# Fitting a helical minibinder to SixA

A tyrosine on a loop of SixA, a putative phosphohistidine phosphatase from Ferrimonas balearica, offers a binder both an aromatic ring and a backbone open to hydrogen bonding. Around it lie arginines and a stretch of hydrophobic helix surface.

The target's sequence is: MKALLLVRHAKSSWRHKALADLYRPLSGRGYRQALGIRARLPVEPELWLCSPAVRAYSTALLAGAAPLQLEPALYPGDVNACLSCLDGLPDSLSRVAMVSHNPGLEALAERLSGQSLVLKTAEMVLLCWQGEWQSWRMGVQITPIRRED

The starting binder, 94 residues long, is: GEESVDDLVDRIMSKSDLSGFSPEIVEEIREELRRIAEDVKEKVPDPEKRARVFEAMEEIAILIIKILAALGEGTFEKLMLSLAVAVDDVIDEL

Co-folded model of the target and the binder:
Amino acid sequence: MKALLLVRHAKSSWRHKALADLYRPLSGRGYRQALGIRARLPVEPELWLCSPAVRAYSTALLAGAAPLQLEPALYPGDVNACLSCLDGLPDSLSRVAMVSHNPGLEALAERLSGQSLVLKTAEMVLLCWQGEWQSWRMGVQITPIRRED
Amino acid sequence: GEESVDDLVDRIMSKSDLSGFSPEIVEEIREELRRIAEDVKEKVPDPEKRARVFEAMEEIAILIIKILAALGEGTFEKLMLSLAVAVDDVIDEL
Repeated sequence: MKALLLVRHAKSSWRHKALADLYRPLSGRGYRQALGIRARLPVEPELWLCSPAVRAYSTALLAGAAPLQLEPALYPGDVNACLSCLDGLPDSLSRVAMVSHNPGLEALAERLSGQSLVLKTAEMVLLCWQGEWQSWRMGVQITPIRRED
Repeated sequence: GEESVDDLVDRIMSKSDLSGFSPEIVEEIREELRRIAEDVKEKVPDPEKRARVFEAMEEIAILIIKILAALGEGTFEKLMLSLAVAVDDVIDEL
């Protein structure tokens, strides 16, 4: 069984327009959102894949993500980049988290499960299937994990 | 009873793994942390609220320094600006 936990980064700041997008930090509210992630984890990931954006990396660190691997392709992290990250995973891993961005995460969840969903900041969705990371199929089981705001 | 800026900066530095940075960057980190903390003192005159901002600043700064170590010293100015922006957002939410 493979378990993929998709994590949308917490709320980011738009306070400083001249700061390059890669470096936009979490807002104060986003910081509090990210602190709440650890208590809501539905599984213990064996590996965390993470976008290099400051907002994603901060979310992962605040969630206690370890071991953590930065994936440059997850910025901007469209659905094809997300799928390529899955293709690279060893089948000895059973539980992996991906901390990244919309619309790529919503598109990935839809691609794997056939279901549309809205994934708000600091929300998660758990996707489970039988087989290998490289051979996911329609009918993947999907479980949203909402934040408590 | 409020903590000094230098006490806060010293605590952040002591809780961070600085071994991968040049001595010049370590000193620049210290100076930027001091500058940001002094700005908080100017913006937040109420000592109880200021202590809460300093607590948040400590946690965020430790994270930003980890990110700086991972992304490399070439990102220093952008990451210090990112920290200052995050602290300003904490102030706005008081």

Every structure and binding effect described here is computed, and however plausible, none has been measured. Each design is made from the template, the best binder so far, and compared with it.

## The two contact helices

What happens when the binder's isoleucine 60, in helix 3, changes to leucine and its leucine 79, in helix 4, to asparagine? The pair is expected to reduce affinity. Position 60 still touches the target's Tyr31 and position 79 its Tyr23, but the binder's Asp88 loses a salt bridge to the target's Arg15. A polar amide may suit an aromatic neighbor less well than leucine does, though either change could be responsible.

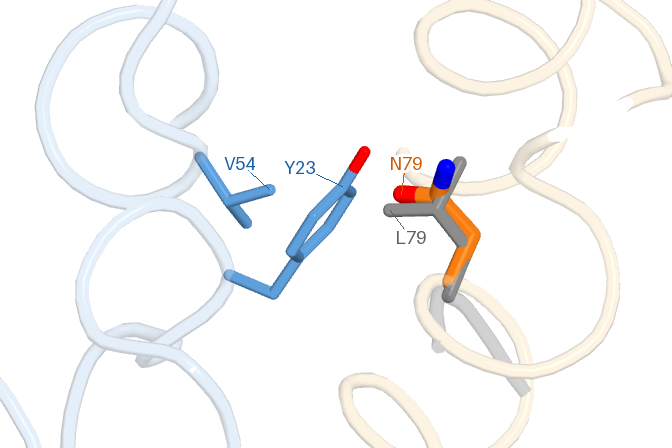
Leucine 79 to asparagine near the target's Tyr23 and Val54, with the old side chain gray, the new one orange and target residues blue. In every panel, a dashed line is a polar contact in that particular model; some don't hold up in repeat predictions, and the text doesn't count them.

How about aspartate 88 to histidine with glutamate 93 to proline, both in helix 4? These are predicted to be tolerated, without displacing the template. His88 only grazes the target's Arg15, and Pro93 gives up the salt bridge to Arg32 and hydrogen bonds to the backbone of Gly28 and Arg29. The binder's Asp89 now pairs with Arg15, which may offset some of the loss.

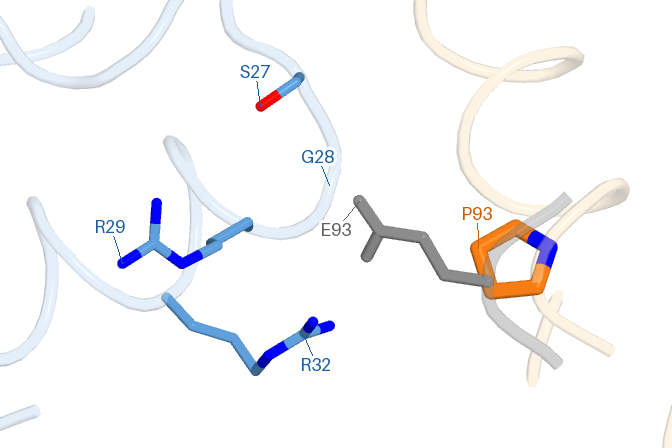
Glutamate 93 to proline, with the target's Ser27, Gly28, Arg29 and Arg32.

## Helix 3 and the hydrophobic patch

Does leucine 63 to methionine make a difference? The prediction stays about level, and the template stands. Methionine keeps the target's Leu61 and Leu62 as neighbors and adds Ser58, so one hydrophobic chain seems to serve as well as the other.

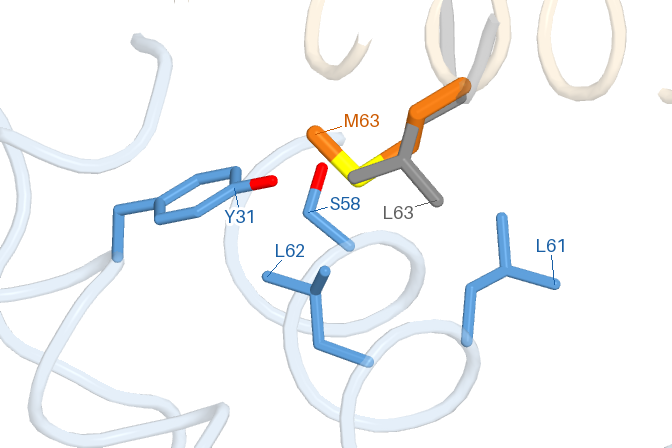
Leucine 63 to methionine, with the target's Tyr31, Ser58, Leu61 and Leu62.

And leucine 63 to isoleucine together with isoleucine 67 to tyrosine? This design comes out ahead in the prediction and becomes the template. Ile63 adds the target's Tyr57 and Ser58 to its contacts. Tyr67 keeps Val54 and Tyr57, reaches Leu70 and forms a hydrogen bond to the backbone of Pro52. A ring tipped with a hydroxyl plausibly suits a hydrophobic surface with a polar edge, but the gain belongs to the pair.

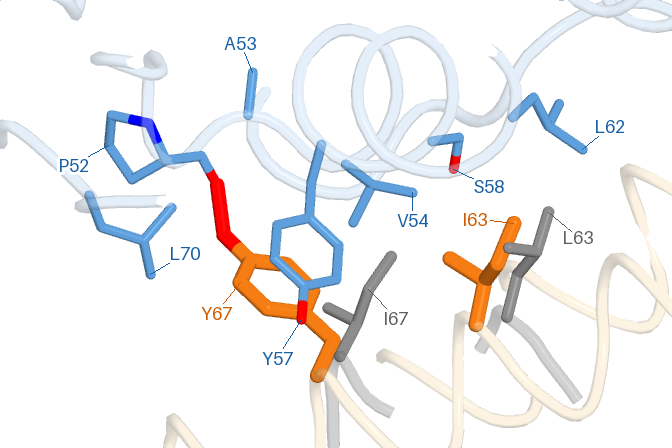
Isoleucine 67 to tyrosine and leucine 63 to isoleucine, with target residues including Pro52, Val54, Tyr57 and Leu70.

## Helix 4 and its surroundings

What follows from changing lysine 78 to tryptophan and valine 85 to tryptophan? Together they are predicted to be damaging. Trp78 extends from the target's Tyr23 to Leu19 and Ala20, while Trp85 keeps His16 and gains Leu19 but leaves Arg15 and Pro25. The binder's Asp92 also loses its salt bridge to Arg15. These bulky rings may disturb how the helix sits along the target's loop.

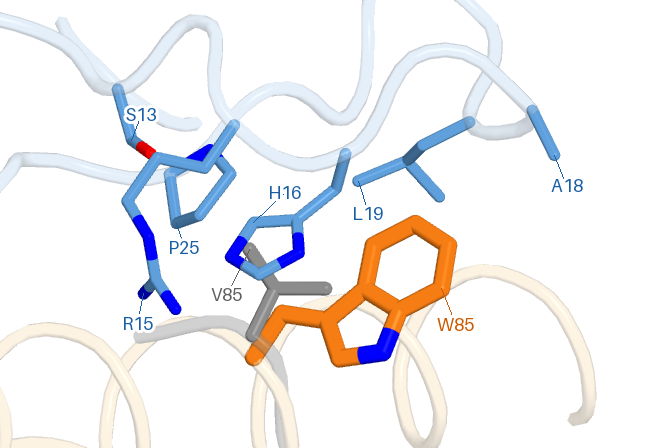
Valine 85 to tryptophan, with target residues including Arg15, His16, Leu19 and Pro25.

What about lysine 78 to tyrosine alone? Expected affinity hardly moves, so lysine stays. Both side chains lie against the target's Tyr23. A ring is evidently acceptable here, which hints that position 85 caused the previous setback, although tyrosine is smaller than tryptophan.

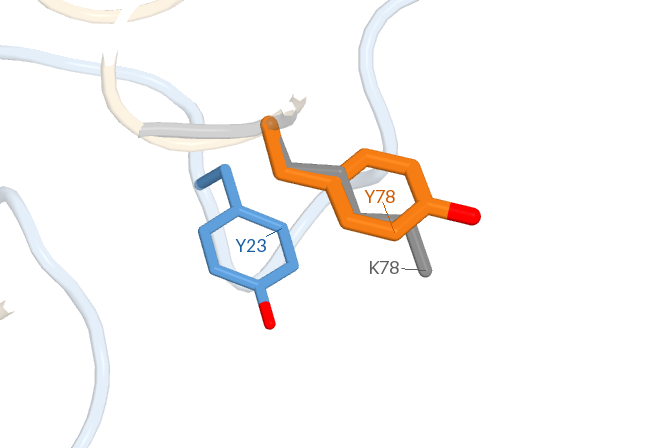
Lysine 78 to tyrosine beside the target's Tyr23.

How does leucine 94 to phenylalanine, at the binder's C terminus, fare? It is expected to enhance affinity and is carried forward. Leucine has no lasting contact with the target, whereas phenylalanine meets Tyr31 and Arg32, and the binder's Glu93 also settles against Arg32. A flat ring is a plausible partner for both a tyrosine and an arginine.

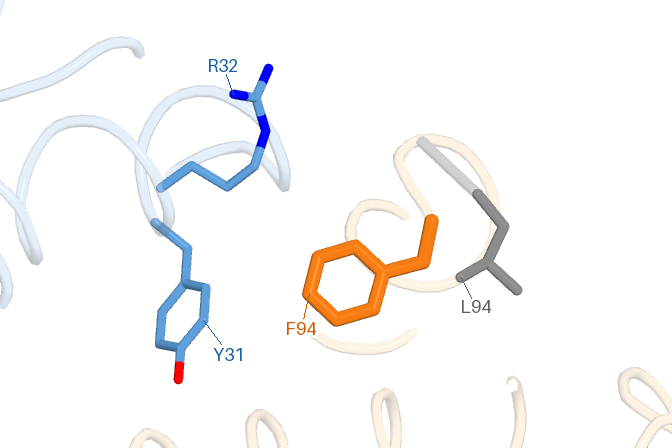
Leucine 94 to phenylalanine, with the target's Tyr31 and Arg32.

Do alanine 61 to glycine in helix 3 and glutamate 77 to lysine in helix 4 matter? They are predicted to be tolerated and are not kept. Neither binder position holds a contact with the target before or after, which probably explains the indifference.

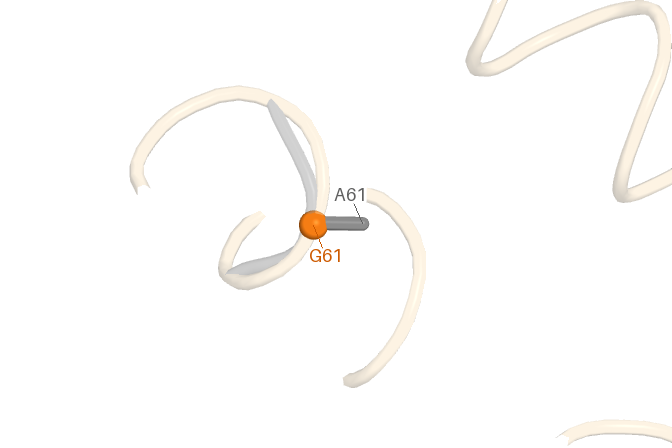
Alanine 61 to glycine, with no target residue near enough to draw.

What if serine 82 changes to methionine and aspartate 88 to tryptophan? The design comes out far behind in the prediction. Met82 touches more of the target, adding Leu19, Pro25 and Val54, but it loses serine's hydrogen bond to the backbone of Tyr23. Trp88 lies against Arg15, as aspartate does, and the binder's Asp89 loses its hydrogen bond to the backbone of Gly28. Since position 88 accepts histidine in an earlier design, suspicion falls on replacing the small polar serine, though tryptophan's bulk cannot be excluded.

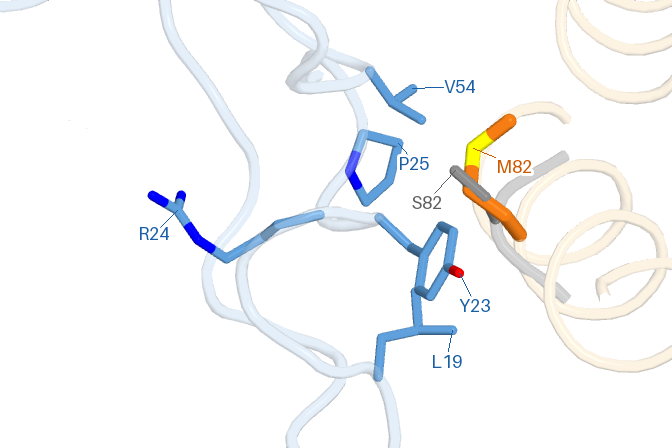
Serine 82 to methionine, with the target's Leu19, Tyr23, Arg24, Pro25 and Val54.

Does shortening glutamate 93 to aspartate register? Predicted affinity is about the same, and glutamate remains. The shorter acid still touches the target's Gly28 and Arg29 and keeps the salt bridge to Arg32. Given the earlier result with proline, this position appears undemanding.

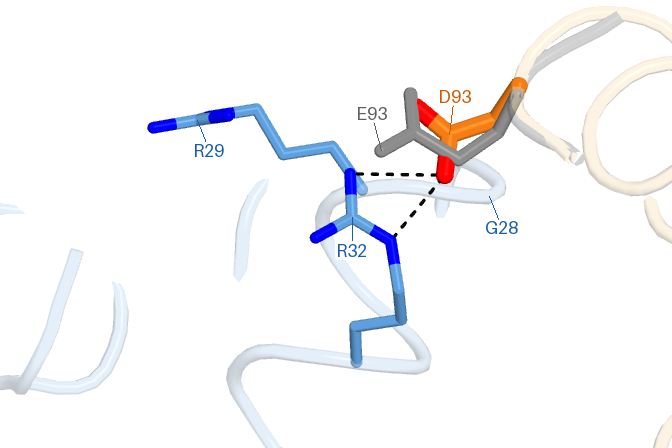
Glutamate 93 to aspartate, with the target's Gly28, Arg29 and Arg32.

## Helix 3 and the target's tyrosines

What does tyrosine 67 to tryptophan do? It is expected to reduce affinity, so tyrosine stays. Tryptophan preserves the hydrogen bond to the backbone of the target's Pro52 and the contacts with Tyr57 and Leu70, but lets go of Val54. Shape therefore seems to matter here as well as hydrogen bonding.

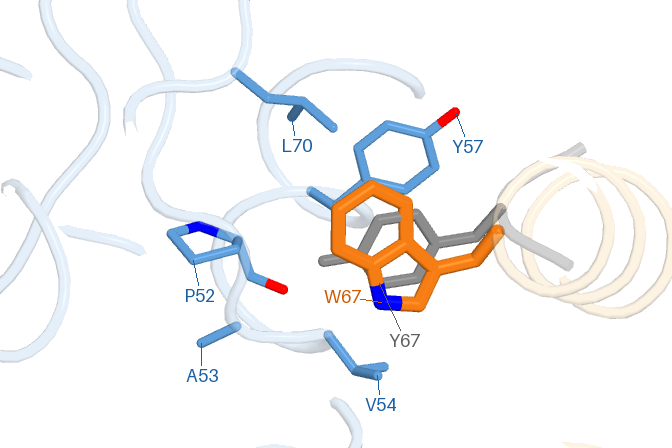
Tyrosine 67 to tryptophan, with the target's Pro52, Ala53, Val54, Tyr57 and Leu70.

And alanine 56 to leucine? This change is predicted to be damaging. Both residues touch the target's Tyr31, but with leucine the binder's Tyr67 loses the target's Leu70, and its Asp89 loses a salt bridge to Arg15. Such distant effects suggest that the larger side chain nudges the whole binder.

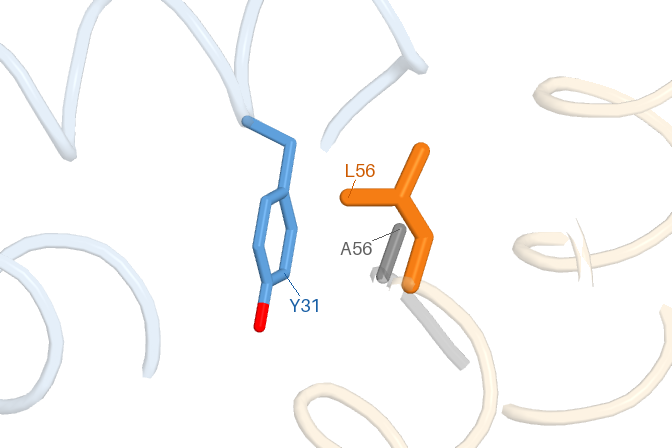
Alanine 56 to leucine beside the target's Tyr31.

## Helix 4 along the target's loop

How does alanine 86 to leucine compare? It comes out about even in the prediction, leaving the template unchanged. Alanine touches the target's Pro25, and leucine extends to Leu26 as well. There appears to be room here, though this extra contact brings no clear benefit.

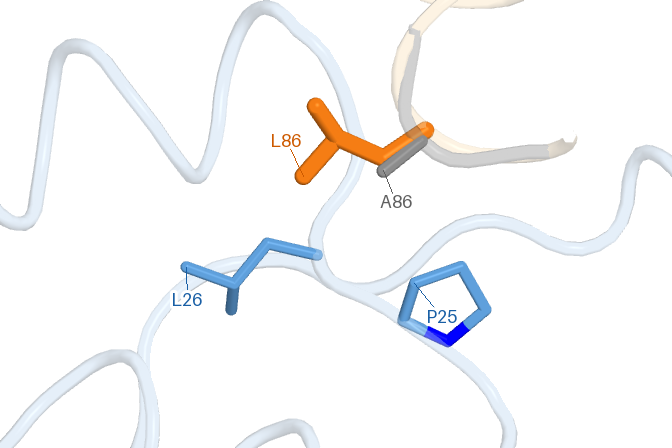
Alanine 86 to leucine, with the target's Pro25 and Leu26.

What of lengthening aspartate 92 to glutamate? It is predicted to be tolerated, and aspartate is retained. Glutamate rests against the target's Arg15 without aspartate's salt bridge. The binder's Asp89 gains contact with Ser13 and Arg15, perhaps compensating.

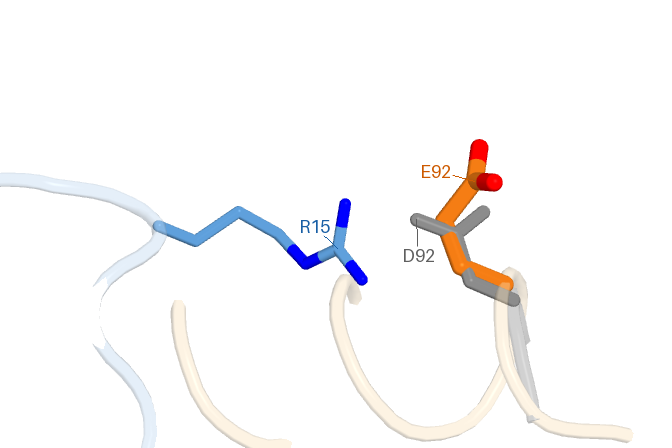
Aspartate 92 to glutamate beside the target's Arg15.

What happens with alanine 86 to phenylalanine? The change is predicted to be advantageous and joins the template. The ring keeps the target's Pro25 and also covers Leu26, Ser27 and Tyr31. Leucine reaches neither Ser27 nor Tyr31, so bridging the loop and the adjoining helix may be what counts.

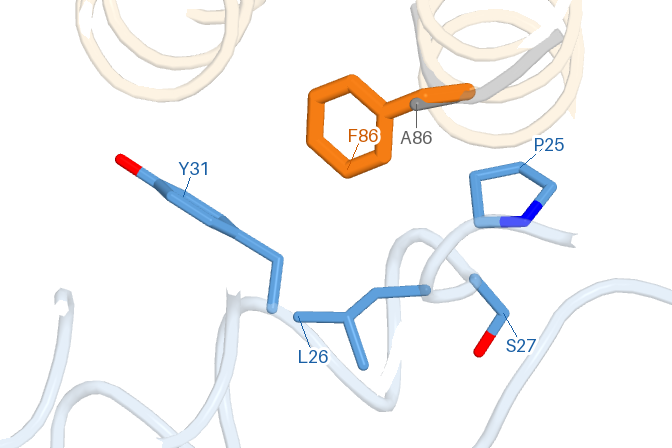
Alanine 86 to phenylalanine, with the target's Pro25, Leu26, Ser27 and Tyr31.

## The interface as a whole

The best design carries Ile63, Tyr67, Phe86 and Phe94. It comes out far ahead of the starting binder in the prediction, and its interface is modelled with confidence.

Its sequence is: GEESVDDLVDRIMSKSDLSGFSPEIVEEIREELRRIAEDVKEKVPDPEKRARVFEAMEEIAIIIIKYLAALGEGTFEKLMLSLAVFVDDVIDEF

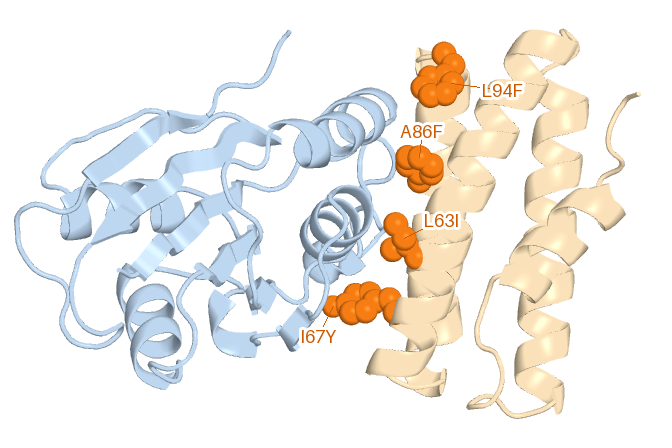
The final complex, with the target pale blue, the binder pale orange and side chains that differ from the start as orange spheres.

On helix 3, the predictions favor a medium-sized hydrophobic residue at position 63, against the target's Tyr57, Leu61 and Leu62, and tyrosine at 67, bonded to the backbone of Pro52. On helix 4, they favor phenylalanine at 86, spanning the target's Pro25 and Tyr31. Phenylalanine at 94 is also favored, although it holds no lasting target contact in the final model, so its role is less certain.

The binder's Ser82 and Asp89 supply hydrogen bonds to the target's loop and are worth keeping. Acids at 92 and 93 complement the target's Arg15 and Arg32, but individual salt bridges there appear dispensable.

The predictions disfavor leucine at binder position 56 and tryptophan at 67. With less certainty, because these come from paired changes, they also caution against bulk at 82 and 85 and a polar residue at 79.